# An antibody Fv against a HotDog ACOT-type domain

The binder covers two adjoining surfaces of a HotDog ACOT-type domain-containing protein from Acidovorax: a loop segment at the N-terminus, and a set of strands where hydrophobic side chains lie among charged ones.

Target sequence: MQEPRTAVPQTLLKTMTMPAHIDASGQVPTGWLLAQMDLAGAVLPGQHFAAPVALVGLSDVVLLARPRLGQCVTFTGHLLSCSDQDASVAIEAWSEERGQTGTTPLMRARLRYAPATIEVPGNLFPGTFQTGS

Starting heavy and light variable domains: VH: EVQLVQSGAEVKKPGSSVKVSCKASGYTFGTALMHWVRQAPGQGLEWIGEIDVNFGVTNYNQKFKDRATLTVDKSTSTAYMELSSLRSEDTAVYYCARIPYKYTPEPQKGIWGQGTLVTVSS VL: DIQMTQSPSSVSASVGDRVTITCKASQGISNYLAWYQQKPGKSPKLLIYAANNLQSGVPSRFSDSGSGTDFTLTISSLQPEDFATYFCQQQAYYPDTFGGGTKVEIK

The predicted pose of the binder on its target:
Amino acid sequence: MQEPRTAVPQTLLKTMTMPAHIDASGQVPTGWLLAQMDLAGAVLPGQHFAAPVALVGLSDVVLLARPRLGQCVTFTGHLLSCSDQDASVAIEAWSEERGQTGTTPLMRARLRYAPATIEVPGNLFPGTFQTGS
Amino acid sequence: EVQLVQSGAEVKKPGSSVKVSCKASGYTFGTALMHWVRQAPGQGLEWIGEIDVNFGVTNYNQKFKDRATLTVDKSTSTAYMELSSLRSEDTAVYYCARIPYKYTPEPQKGIWGQGTLVTVSS
Amino acid sequence: DIQMTQSPSSVSASVGDRVTITCKASQGISNYLAWYQQKPGKSPKLLIYAANNLQSGVPSRFSDSGSGTDFTLTISSLQPEDFATYFCQQQAYYPDTFGGGTKVEIK
């Protein structure tokens, strides 16, 4: 069998800027952008492991611009490498207007994810009313 | 207006190397992959490999892994393909291309360079 | 390597004809297939990517169908500028591979 492609560039997240996240300058904060980046970055590693993943490395971050309120922000990416222990993804983001007449690059980064330990409650909570009466 | 412009035709002797350049213009940020494909005279298309233009990670067709080297220079928006130990069967037109795989947004959709003829003869 | 078998190898057609070209992969490639048009002495031009996605600027007379292993490119009403060679490409497995081409000729 041939080896499936890991490098499949695709849209990972498309979102809109929201008023609740506007800073004092009237622009969307970089922190919001990086949070969306993490959500986008987890998509392909999550598929690779078929399990929840956690960000364990962030490198080569280039911040180019911040989006404006009311713009659509699109994250695209592809896997750079995969193993049993981790997966790395390349992420790019840009803002755009309806009709796609203009795009503005926002950022790019390399992210590394590993399978997360799933915390599952062992019971429904200590002290749950299981007293027989 | 987004273009991939390749270096000019080259004539090489067997055993030598060739390095083809591919400069992106009208576009500074987009899909992360640049592909290299060749077409021998009268033949079909053959994939050589790909490189992530931001991080330099490569994937090669195993057929070329020992002889092909893909690199990028982000400061000039230029990708390079070097093929060593040339043989007469390497005579072909070599293309760089951005090839979409899924819903790739504009302007990152599928453009090809004009091609670079490499002729290997003694 | 995934073998991409194109048929027919050539077709003679007149302006206005409906032309159908098929491409068969040696194993399942989902919808990771692209179609290209190439005229003599020119680089390939992308028509359709990731199956069923028409590249910007390509006329709507071009369409495709299929998934898995069997794919079809259709030109609904052939125009003079459509006489060219057409290739499919699978994009699911390393290395990417191309069909052998279908030459569409004027009758």
């Amino acid at each position: 069998m041939q080896e499936p492609r890991t490098a499949v560039p695709q849209t990972l997240l498309k979102t809109m800027t929201m008023p609740a996240h506007i800073d004092a300058s009237g622009q969307v904060p970089t922190g919001w952008l990086l949070a969306q980046m993490d959500l986008a970055g987890a998509v392909l590693p999550g598929q690779h492991f078929a399990a929840p993943v956690a960000l364990v490395g962030l490198s080569d971050v280039v911040l180019l611009a911040r989006p404006r309120l009311g713009q659509c922000v699109t994250f695209t990416g592809h896997l750079l490498s995969c193993s049993d222990q981790d997966a790395s993804v390349a992420i790019e983001a840009w803002s755009e207007e309806r009709g796609q007449t203009g795009t503005t690059p926002l950022m790019r980064a390399r992210l590394r994810y590993a399978p997360a330990t799933i915390e599952v409650p062992g019971n429904l909570f200590p002290g749950t009313f299981q007293t027989g009466s | 207006e987004v273009q991939l412009v390749q270096s000019g035709a080259e004539v090489k002797k067997p055993g030598s190397s060739v390095k083809v350049s591919c400069k992106a213009s009208g576009y500074t940020f987009g899909t992360a992959l640049m592909h290299w494909v060749r077409q021998a005279p009268g033949q079909g298309l053959e994939w050589i490999g790909e490189i992530d233009v931001n991080f330099g990670v490569t994937n090669y067709n195993q057929k070329f892994k020992d002889r092909a080297t893909l690199t990028v220079d982000k400061s000039t928006s230029t990708a390079y393909m070097e093929l060593s130990s040339l043989r007469s069967e390497d005579t072909a037109v070599y293309y760089c291309a951005r090839i979409p795989y899924k819903y790739t947004p504009e302007p990152q959709k599928g453009i090809w360079g004009q091609g670079t003829l490499v002729t290997v003869s003694s | 390597d995934i073998q991409m078998t194109q048929s027919p190898s050539s077709v003679s057609a007149s302006v206005g004809d409906r032309v159908t070209i098929t491409c068969k992969a040696s194993q399942g490639i989902s919808n990771y297939l692209a179609w290209y048009q190439q005229k003599p002495g020119k680089s390939p031009k992308l028509l359709i990517y990731a199956a069923n996605n028409l590249q910007s600027g390509v006329p709507s007379r071009f369409s495709d169908s299929g998934s898995g292993t069997d794919f079809t490119l259709t030109i609904s009403s052939l125009q003079p500028e459509d006489f060219a060679t057409y290739f499919c490409q699978q994009q699911a497995y390393y290395p990417d591979t191309f069909g052998g081409g279908t030459k569409v000729e004027i009758k």

Binder residues carry H: for the heavy chain or L: for the light chain, and residues without a prefix belong to the target. Numbering runs sequentially along each chain and follows no antibody scheme. All structures and binding outcomes here are computed predictions, not measurements. Each round modifies the incumbent, the best design so far, and is compared with it.

## The heavy-chain loops and the strands

Round 1 changes H:leucine 33 to isoleucine and H:asparagine 54 to aspartate. H:Leu33, in CDR-H1, rests against Ala7, Pro9 and His78, while H:Asn54, in CDR-H2, hydrogen-bonds to Glu92 and Arg108. Predicted affinity after these substitutions is greatly reduced. No reliable binding arrangement emerges. Aspartate may be repelled by Glu92, or isoleucine's branching may fit poorly, but the pair cannot be separated.

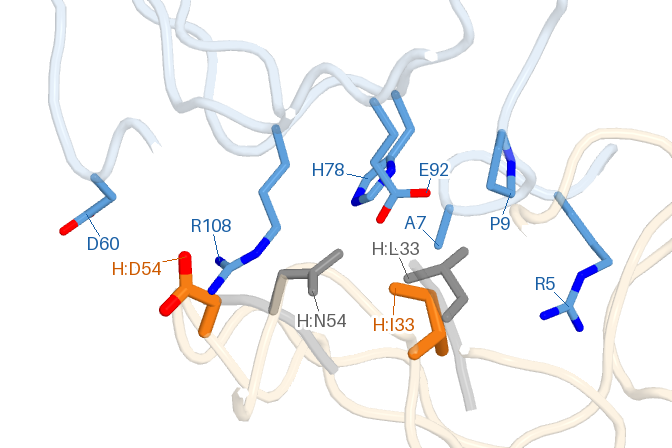
H:leucine 33 to isoleucine and H:asparagine 54 to aspartate, with old side chains gray, new ones orange, and target residues, including Pro9, His78, Glu92 and Arg108, blue. Throughout, dashed lines are the polar contacts of just the one model drawn; the text goes by what most predictions agree on, which may be fewer bonds.

Round 2 changes H:proline 105 to methionine in CDR-H3, where the proline lies against Thr76 and Trp94. When methionine is introduced, the modelled complex is far weaker. Its geometry is uncertain, but a long side chain plausibly lacks room where the compact ring sits.

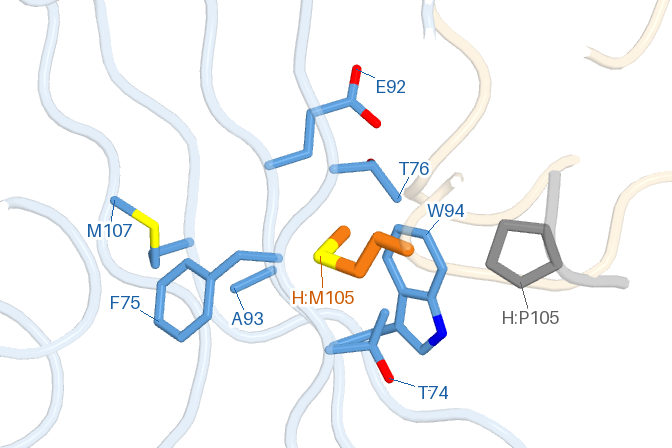
H:proline 105 to methionine, overlaid on the incumbent's pose near Thr76 and Trp94.

Round 3 changes H:phenylalanine 55 to methionine. This CDR-H2 ring nestles among Asp60, Leu80, Ala90, Ala109 and Arg110. The variant is predicted to underperform the incumbent by a wide margin. It cannot be placed on the target with confidence. Since methionine is also hydrophobic, the patch probably depends on the ring's broad, rigid shape.

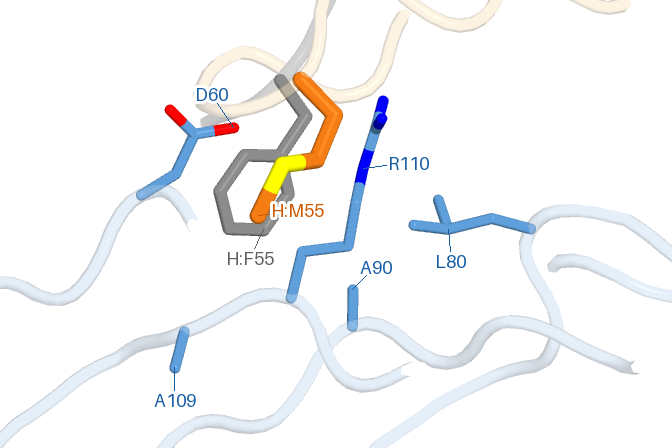
H:phenylalanine 55 to methionine, among Asp60, Leu80, Ala90, Ala109 and Arg110.

Round 4 changes H:proline 105 to alanine and L:proline 95 to glycine. The first proline touches Thr76 and Trp94; the second, in CDR-L3, has no lasting target contact. The pair appears to have essentially no effect on predicted binding, so the starting design remains the incumbent.

H:Ala105 keeps only the Trp94 contact, and L:Gly95 grazes Gln2. Light-chain backbone hydrogen bonds to Gln2 rearrange, and L:Asp96 loses its salt bridge to Arg5. Set beside methionine, alanine suggests that small size matters more at H:105 than the proline ring itself.

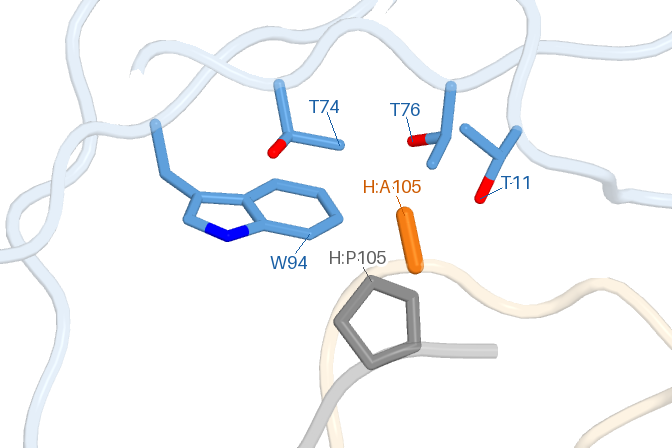
H:proline 105 to alanine, near Thr11, Thr74, Thr76 and Trp94.

## CDR-L3 and the N-terminal segment

Round 5 changes H:glutamine 108 to leucine and L:tyrosine 93 to aspartate. The CDR-H3 glutamine only brushes Glu92 and Trp94, whereas the tyrosine lies along Gln2, Glu3 and Pro4. Against the incumbent, computed binding is much weaker. The new contacts cannot be read reliably. Losing a ring and placing negative charge near Glu3 is a likely cost, though the leucine may contribute.

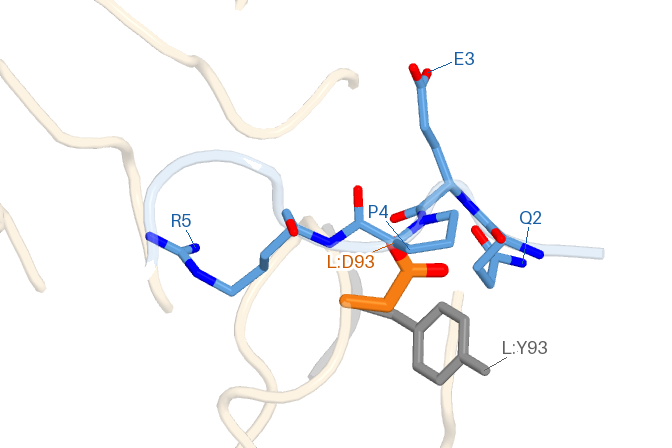
L:tyrosine 93 to aspartate, overlaid on the incumbent's pose beside Gln2, Glu3 and Pro4.

Round 6 changes L:tyrosine 93 to glutamine and L:tyrosine 94 to glutamine. While L:Tyr93 covers Gln2 through Pro4, L:Tyr94 pairs its backbone with that of Glu3, leans on Pro4 and Arg5, and hydrogen-bonds to the backbone of Thr6 and Ala7. Expected affinity after the substitutions is sharply reduced. No well-defined complex results, perhaps because flexible glutamines cannot supply the flat surfaces that hold this segment.

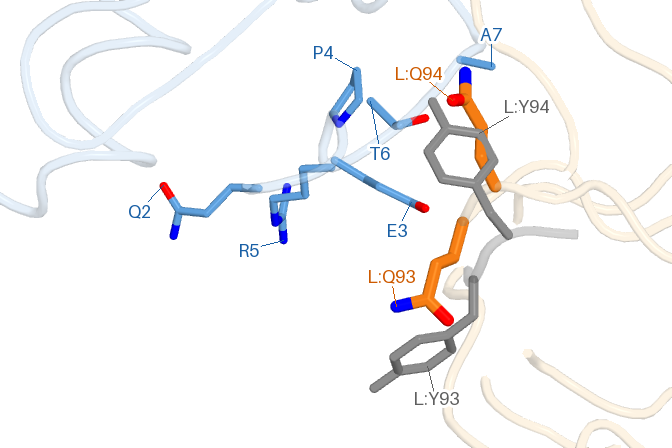
L:tyrosine 93 to glutamine and L:tyrosine 94 to glutamine, alongside Gln2 through Ala7.

Round 7 changes only L:tyrosine 93 to arginine, again replacing the ring over Gln2, Glu3 and Pro4. With arginine in place, the predicted complex is weaker.

L:Arg93 covers the same residues and hydrogen-bonds to the Gln2 backbone, and L:Gln27 also gains a hydrogen bond to Gln2. However, packing is lost between H:Phe29 and Glu92, H:Tyr101 and Arg5, and L:Ile2 and Gln2. The added hydrogen bonds apparently do not repay the loss of the ring and the looser fit elsewhere.

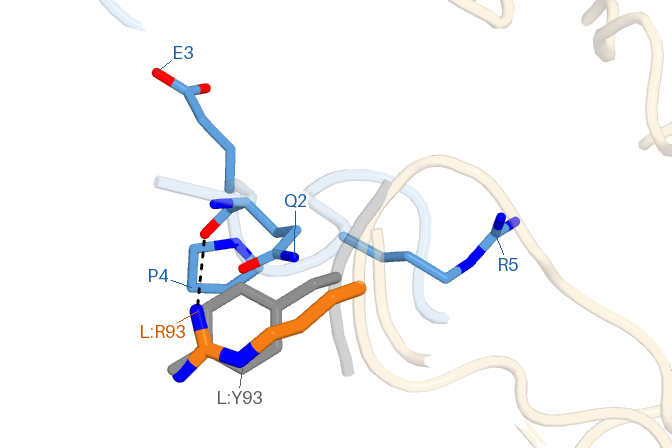
L:tyrosine 93 to arginine, beside Gln2, Glu3, Pro4 and Arg5.

Round 8 changes H:proline 107 to glycine and L:tyrosine 94 to isoleucine. The CDR-H3 proline scarcely reaches Thr103, while the tyrosine engages Glu3 through Ala7. In the prediction, this binder falls far short of the incumbent. Its placement is unresolved. Isoleucine lacks tyrosine's reach and hydroxyl group, and glycine may loosen CDR-H3; either could be responsible.

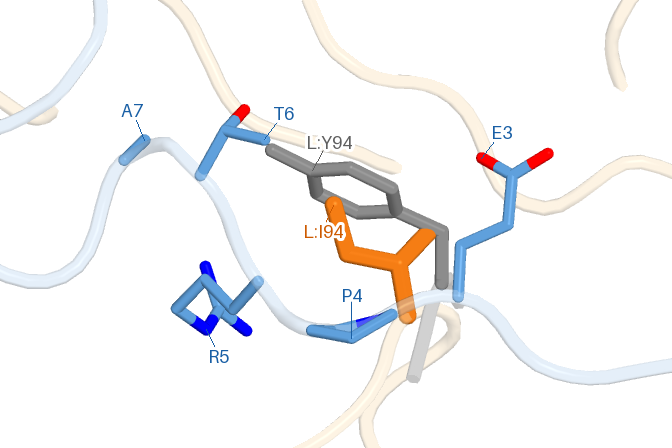
L:tyrosine 94 to isoleucine, alongside Glu3 through Ala7.

Round 9 changes L:tyrosine 93 to phenylalanine and L:tyrosine 94 to aspartate, replacing the residues that together span Gln2 through Ala7. The pair appears to impair modelled binding severely. There is no trustworthy structure to inspect. Because phenylalanine preserves a ring, suspicion falls mainly on the short, charged aspartate, although its effect is not isolated.

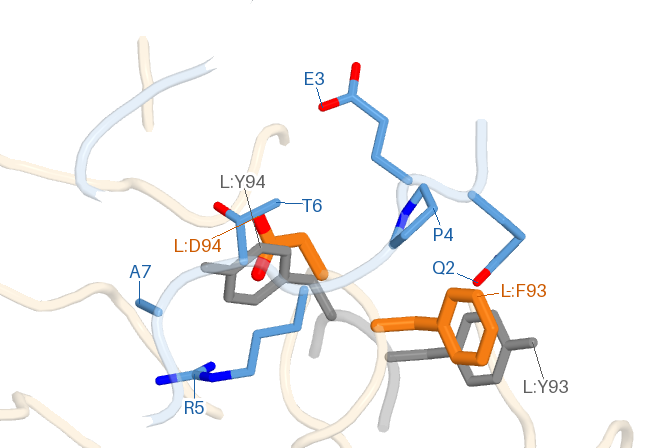
L:tyrosine 93 to phenylalanine and L:tyrosine 94 to aspartate, alongside Gln2 through Ala7.

## Across the strands and the N-terminal segment

Round 10 changes H:asparagine 54 to tryptophan and H:tyrosine 101 to tryptophan. The asparagine bonds to Glu92 and Arg108; the tyrosine, in CDR-H3, hydrogen-bonds to Arg5 and presses against it and Pro9. Compared with the incumbent, predicted binding is far weaker. No convincing fit is found. Both substitutions add bulk, so crowding at either site is plausible.

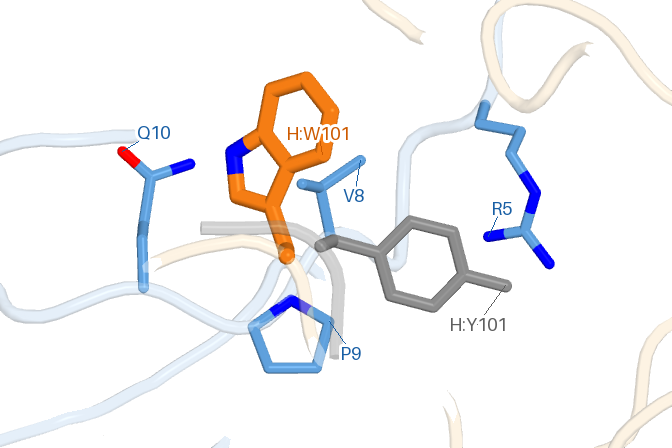
H:tyrosine 101 to tryptophan, near Arg5, Val8, Pro9 and Gln10.

Round 11 changes H:phenylalanine 29 to arginine and L:tyrosine 93 to tryptophan. The CDR-H1 phenylalanine contacts the target's Leu64, Glu92, Pro105, Met107 and Arg108, and the tyrosine covers Gln2 through Pro4. Predicted affinity after these substitutions is improved, and both carry forward in a new incumbent.

H:Arg29 lies against Trp94 and Thr103, while H:Tyr27 picks up the target's Pro105. L:Trp93 retains the tyrosine's partners, though L:Tyr94 loses its hydrogen bond to Thr6. Arginine may suit the nearby acidic Glu96, and a larger ring may cover the N-terminal segment better. Neither substitution can claim the gain alone.

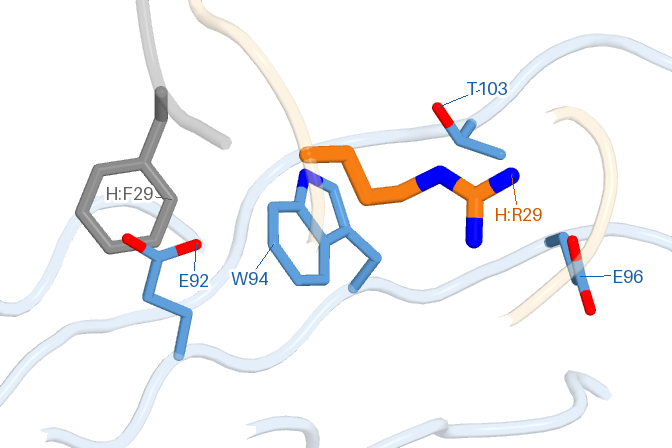
H:phenylalanine 29 to arginine, with the earlier binder overlaid on the new pose near Glu92, Trp94, Glu96 and Thr103.

Round 12 changes H:alanine 32 to arginine in CDR-H1, where the alanine makes only glancing contact with His78 and Glu92. When arginine is introduced here, the computed complex is much weaker than the incumbent's. The binder has no clear position on the target. A nearby glutamate probably cannot help if the long side chain has nowhere to fit.

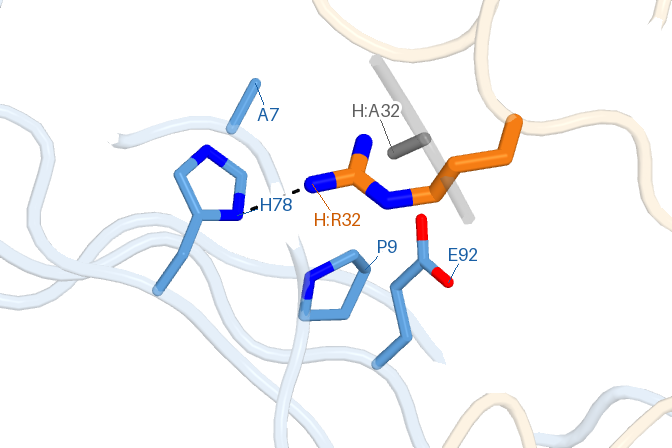
H:alanine 32 to arginine, near Ala7, Pro9, His78 and Glu92.

Round 13 changes H:aspartate 52 to phenylalanine. This CDR-H2 aspartate hydrogen-bonds to His78 and touches Leu80. The resulting binder is expected to underperform the incumbent heavily. Its contacts remain undetermined, but phenylalanine cannot make that hydrogen bond and may also crowd the site.

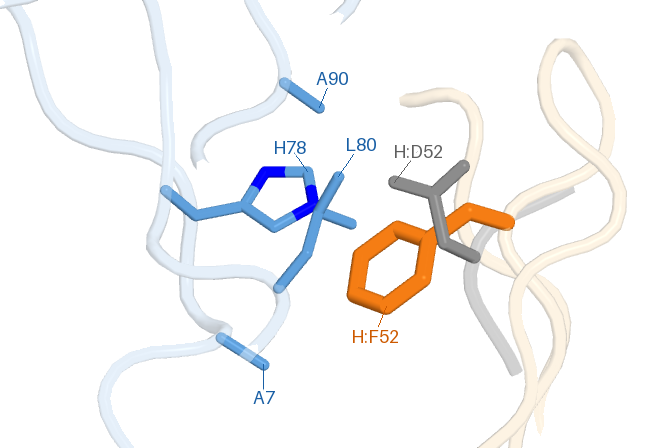
H:aspartate 52 to phenylalanine, near Ala7, His78, Leu80 and Ala90.

Round 14 changes H:tyrosine 101 to isoleucine. In the incumbent, this tyrosine hydrogen-bonds to Arg5 and rests on Arg5, Val8 and Pro9. The substitution appears to improve predicted binding, and it is kept.

H:Ile101 still touches Arg5 and Val8 but gives up Pro9 and the hydrogen bond, so the contacts alone do not explain the gain. A smaller hydrophobic side chain may sit more comfortably, which would also fit the tryptophan result in round 10.

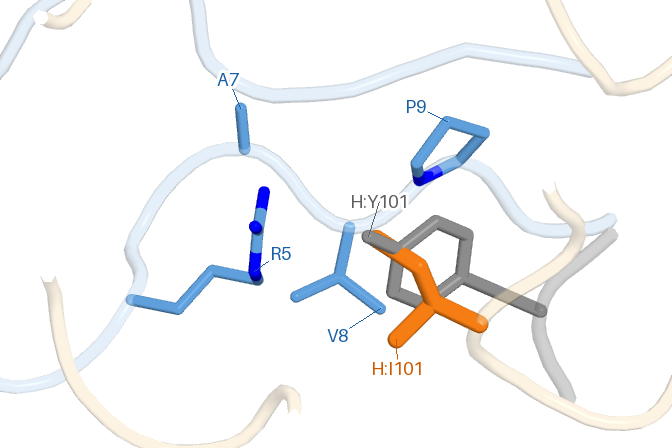
H:tyrosine 101 to isoleucine, near Arg5, Ala7, Val8 and Pro9.

## The whole interface

The best design combines H:phenylalanine 29 to arginine, L:tyrosine 93 to tryptophan and H:tyrosine 101 to isoleucine. It is predicted to bind far better than the starting design, with a confidently modelled interface.

Final sequences: VH: EVQLVQSGAEVKKPGSSVKVSCKASGYTRGTALMHWVRQAPGQGLEWIGEIDVNFGVTNYNQKFKDRATLTVDKSTSTAYMELSSLRSEDTAVYYCARIPIKYTPEPQKGIWGQGTLVTVSS VL: DIQMTQSPSSVSASVGDRVTITCKASQGISNYLAWYQQKPGKSPKLLIYAANNLQSGVPSRFSDSGSGTDFTLTISSLQPEDFATYFCQQQAWYPDTFGGGTKVEIK

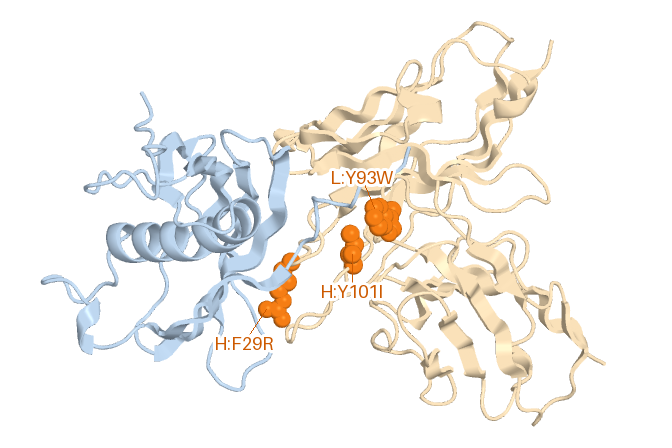
The whole final complex, with the target pale blue, the binder pale orange and side chains that differ from the start as orange spheres.

Along the N-terminal segment, the predictions favor an aromatic residue at L:93, tyrosine at L:94 and a compact hydrophobic residue at H:101. In the final model, the acidic H:Glu50 and L:Asp96 form salt bridges with Arg5, though neither is varied here.

Over the strands, they favor the ring of H:Phe55, the short polar side chains of H:Asp52 and H:Asn54, and small residues at H:32 and H:105. The final model also pairs H:Arg29 with Glu96 and H:Glu106 with Lys14, and keeps H:Leu33 against Ala7, Pro9 and His78. The preferences at H:29, H:33, H:54 and L:94 are less certain, because they rest on paired substitutions.

The predictions argue against removing the rings at H:55, L:93 or L:94, putting acidic residues at those light-chain positions, and adding bulk at H:32, H:52, H:54 or H:105.